Researcher: An arginine sits in a loop of this site, with leucines and aspartates for neighbours. The target is a bacterial molybdopterin synthase sulfur carrier subunit, and the binder is an antibody Fv.

Target sequence: MATVHLPSGLTQYTGGVETIDIDAARVPELIAALGHRFPQIAEQLGEMAVAIDGEIYQDPGYQLLRADSDVHLVPRIAGG

Starting design: VH: EVQLVQSGAEVKKPGASVKVSCKASGYTLTSALMHWVRQAPGQGLEWIGYIDILRDTTTYARKFQGRVTMTADTSTSTVYMELSSLRSEDTAVYYCARRGSGKKKGFQYWGQGTLVTVSS VL: DVQVTQSPSSLSASVGDRVTITCRSSQSNEGFFNTIYFSWYLHKPGKAPQLLIYETSTRASGVPDRFSGSGSGTDFTLTISSLQPEDFATYYCQQSDGHLSTFGQGTKVEIK

A model of the two together, with the target as the first chain:
């Protein structure tokens, strides 16, 4: 199961949960599972960038996840 | 049972390359990163980098960028670390290492180590 | 580059002593991550390192309860509550952000 780290701005909507293990093979499945677990953040999740083991994907698409993947949800960098 | 078994000791001359193997068993090779760590005589542990076999990507510590290459052969469950342009300070024991399962972020599983000696 | 400073570099102790080893790490502001994973290892010559503590304070499987880890922010501590003969070794802390990893320089614990 990949370990997902939620940004501090969202933990008020998850009951204080900062990390959670999710069984998903690809990023879209991970996002969907996380949104089912925490419905209050589901819409925001779709707008986030994803870091997989420190490598940032502003548009993660169908990126693969390992069982030991370390995933961070981060705000997308908007154009300036 | 996760086991990591490394290739035997090597003696190399300065300027050469060395390729150390790490044969993994007890898990699906693509399910976890494989890390490499070394220890020179009288020195501490030094992280070299990792290979993400599933995603076919690598990450190397800045010190080793440009000299290290990590590859994998999933058909033999073996990971390789190649270090080029060897110098005497590259004399060290080289370890492959893997994180524990679940939420464990420390290196639970280690190979037995491979001594690489660089001498003229 | 993340830097990890471990102290002391060596110490002499007797069986039964309480031993404390500290590490201080820097935090990078260049990434989006404030997540730091901190681990402790025991290492004896001729053997692979052994994981003692991960995620600051969680003992690895099979590690005796005399080993404990603590810390927050940039300061982290390994404590051995009652040193045993098998505990004379070199100890390393390790910091990782899930991507890059850095070891401290080590602390050699020697018999007095």
């Amino acid at each position: 199961m990949a370990t997902v780290h939620l940004p501090s701005g969202l933990t008020q909507y998850t009951g204080g949960v900062e990390t959670i293990d999710i069984d998903a093979a690809r990023v879209p499945e991970l996002i969907a599972a996380l949104g089912h677990r925490f419905p209050q953040i589901a819409e925001q999740l779709g707008e986030m960038a994803v870091a997989i083991d420190g490598e940032i994907y502003q548009d993660p698409g169908y990126q693969l996840l390992r069982a030991d993947s370390d995933v961070h949800l981060v705000p997308r960098i908007a154009g300036g | 049972e996760v086991q990591l078994v490394q290739s035997g000791a090597e003696v190399k001359k300065p300027g050469a390359s060395v390729k150390v193997s790490c044969k993994a068993s007890g898990y699906t090779l693509t399910s976890a990163l494989m890390h490499w760590v070394r220890q020179a005589p009288g020195q501490g542990l030094e992280w070299i980098g990792y290979i993400d076999i599933l995603r076919d990507t690598t990450t190397y510590a800045r010190k080793f960028q440009g000299r290290v290459t990590m590859t994998a052969d999933t058909s033999t469950s073996t990971v390789y670390m190649e270090l080029s342009s060897l110098r005497s300070e590259d004399t060290a024991v080289y370890y492959c290492a893997r994180r524990g399962s679940g939420k464990k972020k420390g290196f639970q599983y280690w190979g037995q180590g491979t001594l690489v000696t660089v001498s003229s | 580059d993340v830097q990890v400073t471990q102290s002391p570099s060596s110490l002499s102790a007797s069986v039964g002593d309480r031993v404390t080893i500290t590490c201080r790490s820097s935090q990078s502001n260049e990434g989006f991550f404030n997540t730091i994973y901190f681990s402790w290892y025991l290492h004896k010559p001729g053997k692979a390192p052994q994981l003692l503590i991960y995620e600051t304070s969680t003992r690895a499987s099979g590690v005796p309860d005399r080993f404990s880890g603590s810390g927050s922010g940039t300061d982290f501590t390994l404590t051995i509550s009652s040193l045993q003969p098998e505990d004379f070794a070199t100890y390393y802390c390790q910091q990782s952000d899930g991507h890059l990893s850095t070891f401290g320089q080590g602390t050699k614990v020697e018999i007095k």

Modeller: That is target Arg66, numbering sequentially along each chain, as for the antibody too. Beside its loop lie strands bearing target His5, Asp70, His72 and Val74. All structures and effects here come from computation, not experiment.

Researcher: What happens with heavy-chain L54V and light-chain F33N together?

Modeller: Heavy-chain Leu54 in CDR-H2 rests against target Leu64 and Arg66, while light-chain Phe33 in CDR-L1 covers target Ala51, His72 and Val74. The pair is predicted to weaken binding relative to the start. No reliable pose emerges. Both edits remove nonpolar surface, so either could be responsible.

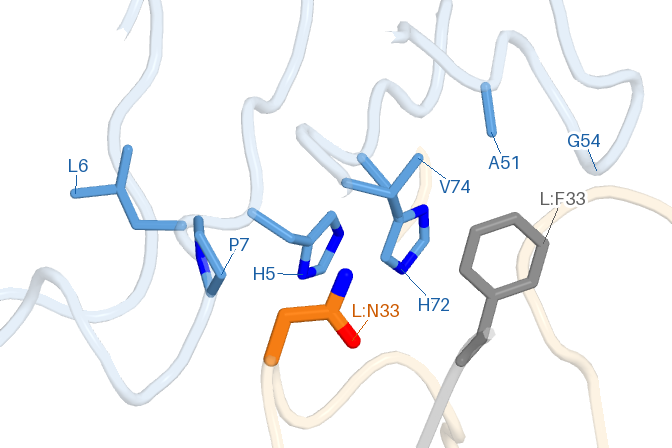
Light-chain F33N is overlaid on the earlier pose near target Ala51, His72 and Val74, with the old side chain gray, the new one orange and target residues blue. Here and below, any dashes link polar atoms that lie close in one sampled model; the text follows the consensus of the predictions, so the two can differ.

Researcher: And heavy-chain S31Y with light-chain F33S?

Modeller: Heavy-chain Ser31 in CDR-H1 only grazes target Arg66, Ala67 and Asp68, and the phenylalanine covers the patch just described. The predicted effect is negative. The binding geometry is uncertain, so losing the ring is a plausible cause that cannot be separated from adding the tyrosine.

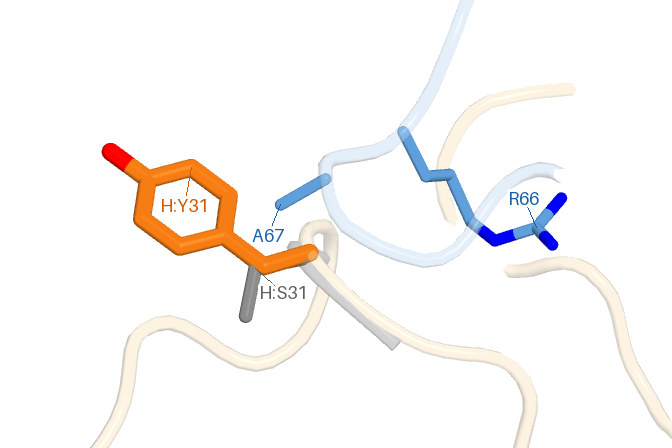
Heavy-chain S31Y is overlaid on the earlier pose beside target Arg66 and Ala67.

Researcher: What about heavy-chain D52W?

Modeller: This CDR-H2 aspartate lies against target Arg66 and forms a salt bridge with it, though the like-charged target Asp53 is close. Tryptophan is computed to be unfavorable. Its placement is unresolved, but it presumably gives up the charge pairing while adding considerable bulk.

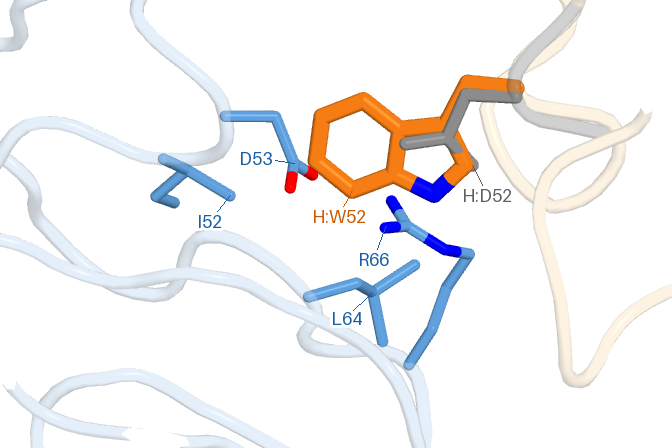
Heavy-chain D52W is superimposed on the earlier pose near target Asp53, Leu64 and Arg66.

Researcher: How does heavy-chain K105N fare?

Modeller: The lysine, in CDR-H3, leans on and hydrogen-bonds to target Thr3, and makes a salt bridge with target Asp70. The edit is predicted to be deleterious. There is no dependable pose, but a short, neutral amide probably replaces neither the reach nor the charge.

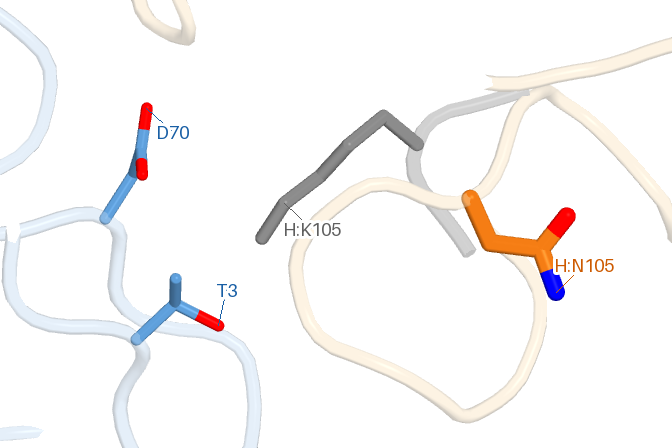
Heavy-chain K105N appears on the earlier pose with target Thr3 and Asp70.

Researcher: What does light-chain F33Y do?

Modeller: It adds a hydroxyl to the ring lying over target Ala51, His72 and Val74, and is predicted to weaken binding. The new contacts are uncertain. This largely nonpolar patch may disfavor polar groups, which would also fit the asparagine and serine variants.

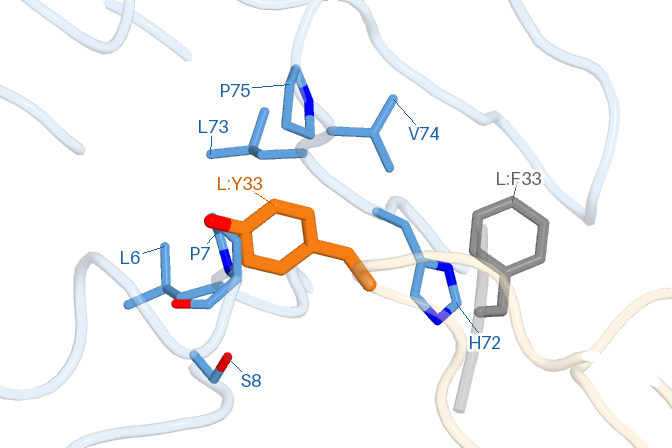
Light-chain F33Y is overlaid on the earlier pose near target Pro7, His72 and Val74.

Researcher: Suppose heavy-chain A32Q and D52Y come together?

Modeller: Heavy-chain Ala32 in CDR-H1 just brushes target Arg66 and Asp68, and the aspartate pairs with that arginine. The combination is computed to be unfavorable, with no settled pose. Losing the salt bridge could account for it, leaving the glutamine's own effect unknown.

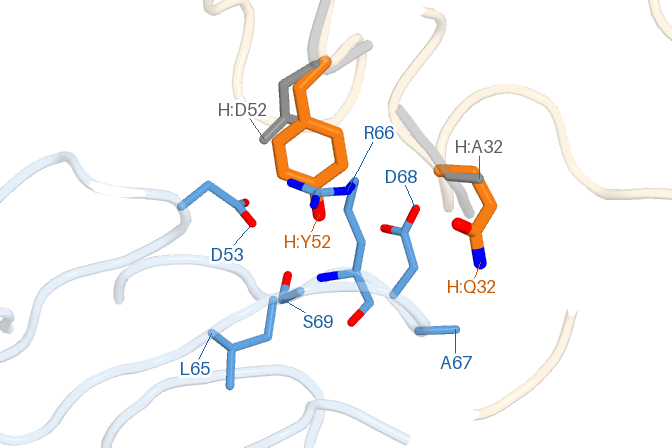
Heavy-chain D52Y and A32Q are set on the earlier pose near target Asp53, Arg66 and Asp68.

Researcher: And heavy-chain R55L?

Modeller: This CDR-H2 arginine contacts target Ile52, forms a salt bridge with target Glu55 and hydrogen-bonds to target Tyr57, while sitting near the positive target Arg66. The predicted effect is negative. Leucine cannot be placed reliably, but the lost polar interactions may outweigh any relief from repulsion.

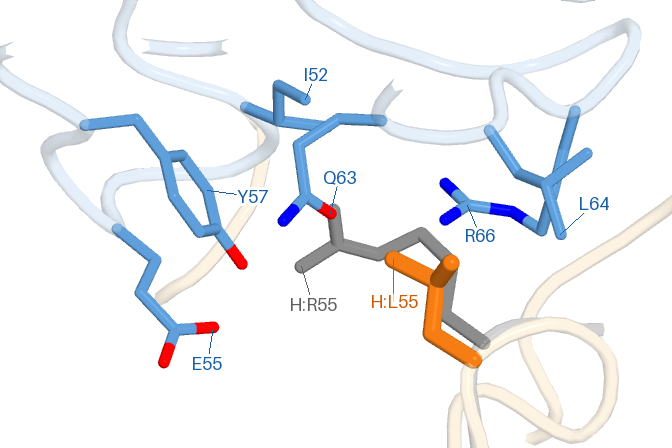
Heavy-chain R55L is superimposed on the earlier pose among target Ile52, Glu55, Tyr57 and Arg66.

Researcher: What about heavy-chain L54N?

Modeller: The leucine nestles against target Leu64 and Arg66, and replacing it is predicted to be deleterious. No trustworthy pose results. Asparagine, like the earlier valine, offers less hydrocarbon, which probably suits the target leucine and the arginine's aliphatic stem less well.

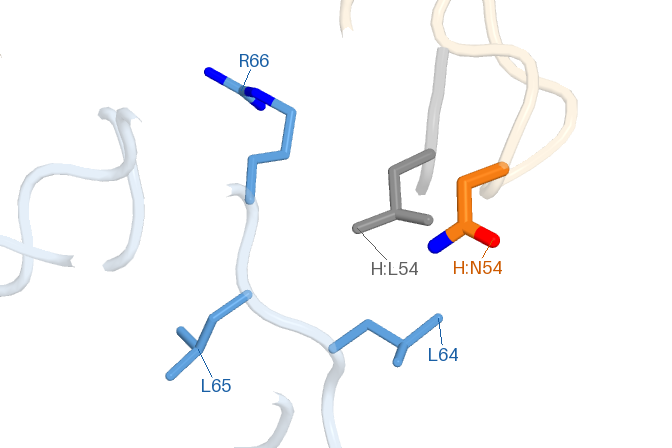
Heavy-chain L54N is shown with target Leu64, Leu65 and Arg66.

Researcher: How does heavy-chain D52T compare?

Modeller: It replaces the aspartate paired with target Arg66 and is predicted to weaken binding, so the starting design is still the current lead. The geometry is again unresolved. Since small threonine loses out as the aromatics do, the missing negative charge is a likelier common cause than crowding.

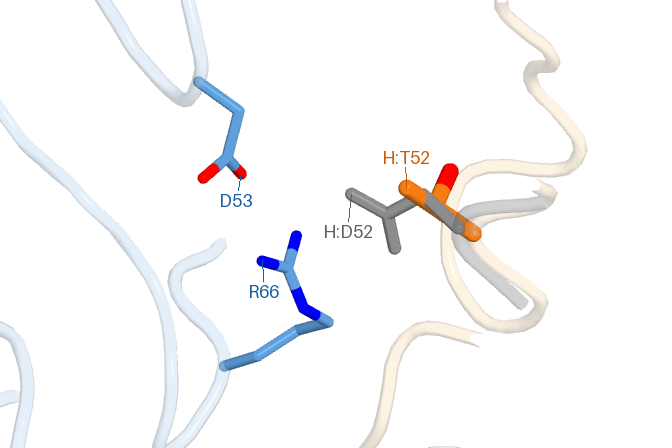
Heavy-chain D52T appears on the earlier pose beside target Asp53 and Arg66.

Researcher: What comes of heavy-chain A32H with light-chain D97G?

Modeller: The alanine has only glancing contact with target Arg66 and Asp68, as light-chain Asp97 in CDR-L3 has with target Asp70. This variant is predicted to strengthen binding and becomes the current lead. The histidine rests against target Asp68, while the glycine has no persistent target contact. Heavy-chain Arg99 gains a salt bridge to target Asp70, although light-chain Phe33 loses its packing against target Ala51 and His72. Fuller packing and less negative charge near an acidic patch could both help, but neither edit is isolated.

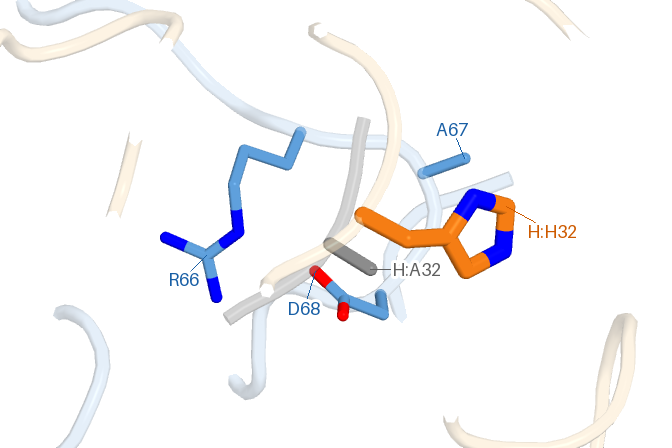
Heavy-chain A32H is shown beside target Arg66, Ala67 and Asp68.

Researcher: On that background, what does light-chain Y37H do?

Modeller: This CDR-L1 tyrosine hydrogen-bonds to target His5 and Asp70 and lies against the latter. Histidine is computed to be unfavorable. It keeps only the hydrogen bond to target Asp70, suggesting that the shorter side chain cannot fill the same space.

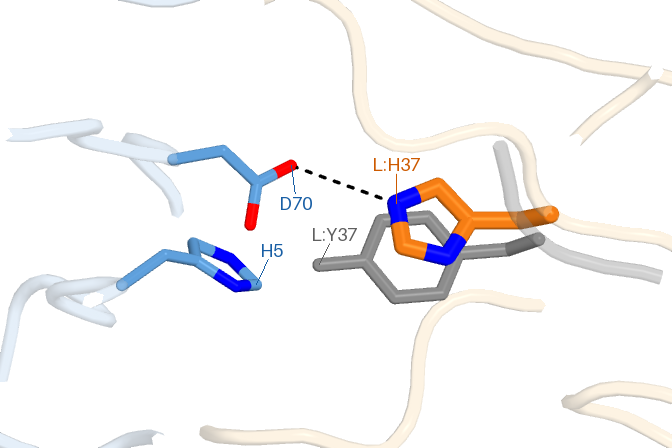
Light-chain Y37H is drawn with target His5 and Asp70.

Researcher: And light-chain T35N, in the same loop?

Modeller: In the current lead, the threonine touches target His5 and hydrogen-bonds to target His72. The predicted effect is negative. Asparagine leans on target His72 but makes neither original interaction, and heavy-chain Asp52 now sits near the like charge of target Asp53. Threonine's compact hydroxyl and methyl probably fit these histidines better.

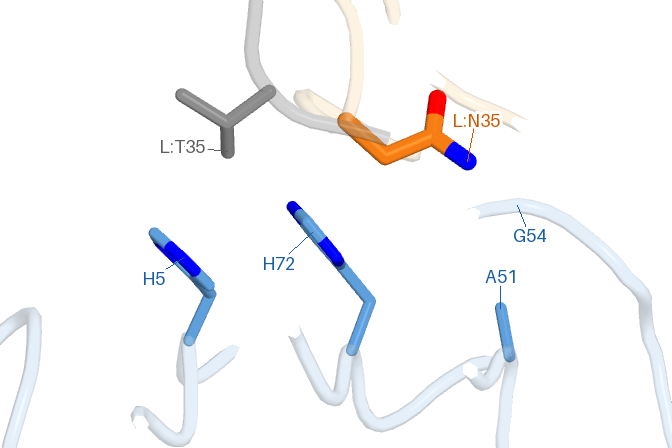
Light-chain T35N appears with target His5, Ala51, Gly54 and His72.

Researcher: How about heavy-chain L33F?

Modeller: This CDR-H1 leucine lies against target Arg66, and its backbone hydrogen-bonds to target Asp68. Phenylalanine is predicted to be deleterious. Yet both interactions persist, heavy-chain Lys105 gains a hydrogen bond to the backbone of target Asp68, and light-chain Phe33 regains packing against target His72. The contacts do not explain this result.

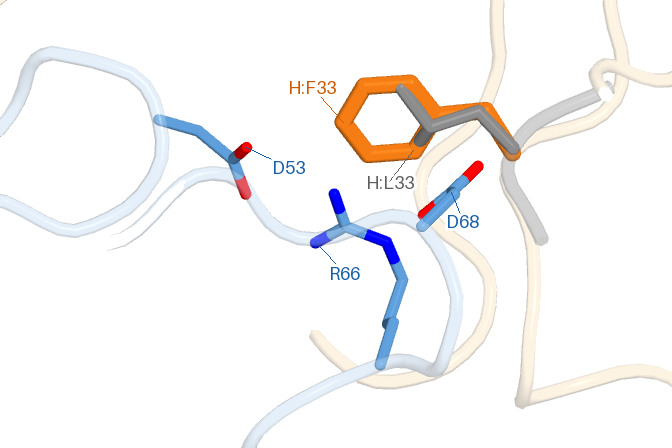
Heavy-chain L33F is shown near target Asp53, Arg66 and Asp68.

Researcher: And heavy-chain L33P?

Modeller: The same leucine is replaced, with its side chain on target Arg66 and its backbone bonded to target Asp68. Proline is predicted to weaken binding greatly, and no reliable pose remains. It lacks an amide hydrogen and constrains the backbone, so it may both break that bond and distort the loop.

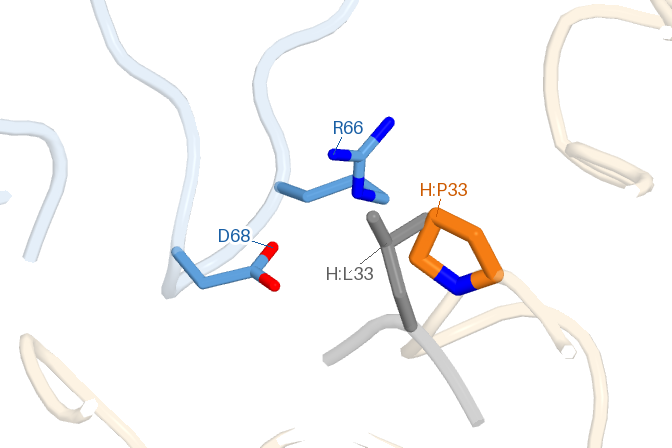
Heavy-chain L33P is drawn beside target Arg66 and Asp68.

Researcher: What happens with light-chain F38L?

Modeller: This CDR-L1 phenylalanine has no lasting contact with the target. The edit is predicted to be beneficial and joins the current lead. Leucine makes no lasting contact either, but heavy-chain His32 now also meets target Ala67, and heavy-chain Gly102 forms backbone-to-backbone hydrogen bonds with target Met1 and Ala67. The effect seems indirect, perhaps through letting the heavy-chain loops settle differently.

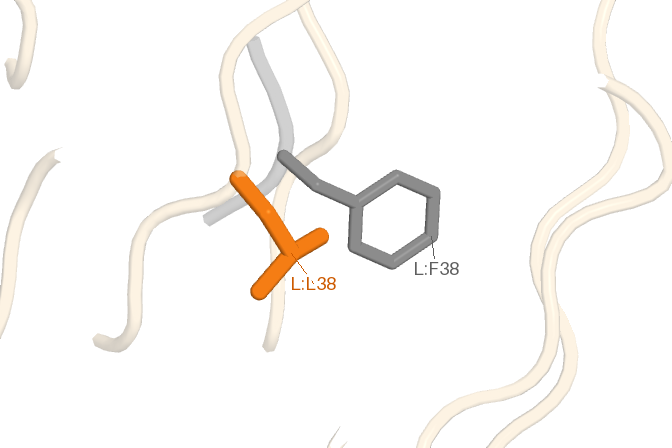
Light-chain F38L is shown with no target residue close enough to draw.

Researcher: What about light-chain G98N?

Modeller: The glycine, in CDR-L3, does not consistently touch the target. Asparagine is computed to be favorable and is carried forward. It rests against target Asp53, while light-chain Phe33 loses a backbone hydrogen bond to target His72 and light-chain Tyr37 loses its bond to target His5. The added contact may outweigh those losses, with a neutral amide suiting an acidic neighbour.

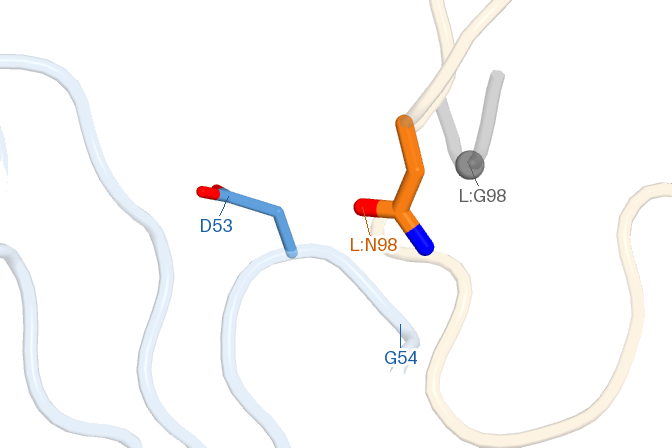
Light-chain G98N appears beside target Asp53 and Gly54.

Researcher: Which design is best overall?

Modeller: The one combining heavy-chain A32H with light-chain F38L, D97G and G98N. Together they are predicted to strengthen binding greatly over the start, and the modelled interface is confident.

Final design: VH: EVQLVQSGAEVKKPGASVKVSCKASGYTLTSHLMHWVRQAPGQGLEWIGYIDILRDTTTYARKFQGRVTMTADTSTSTVYMELSSLRSEDTAVYYCARRGSGKKKGFQYWGQGTLVTVSS VL: DVQVTQSPSSLSASVGDRVTITCRSSQSNEGFFNTIYLSWYLHKPGKAPQLLIYETSTRASGVPDRFSGSGSGTDFTLTISSLQPEDFATYYCQQSGNHLSTFGQGTKVEIK

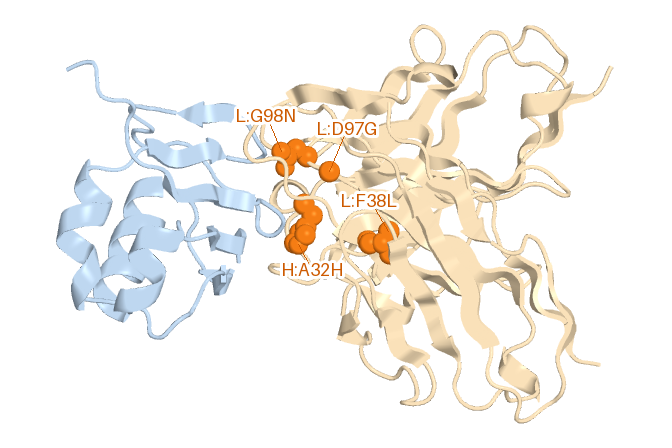
The whole final complex shows the target in pale blue and the binder in pale orange, with side chains that differ from the start as orange spheres.

Researcher: So what does this target want from a binder?

Modeller: Around target Arg66, the predictions favor a negative charge at heavy-chain Asp52, flanked by the aliphatic heavy-chain Leu33 and Leu54. Heavy-chain Arg55 is preferred to leucine, though its partner in the final model is the backbone of target Leu64.

The acidic target Asp68 and Asp70 suit basic and hydrogen-bonding side chains: heavy-chain Lys105, Arg99 and His32, and light-chain Tyr37. Along the strands, the predictions favor the nonpolar ring of light-chain Phe33 over target Ala51, Ile56, His72 and Val74, with light-chain Thr35 bonding to that histidine.

The predicted gains come from positions that initially touch the target little or not at all, including light-chain Asn98 beside target Asp53 and light-chain Leu38 away from direct contact. The predictions argue against removing the salt bridges, making the hydrophobic contacts polar, shortening light-chain Tyr37, or replacing heavy-chain Leu33 with phenylalanine or, above all, proline.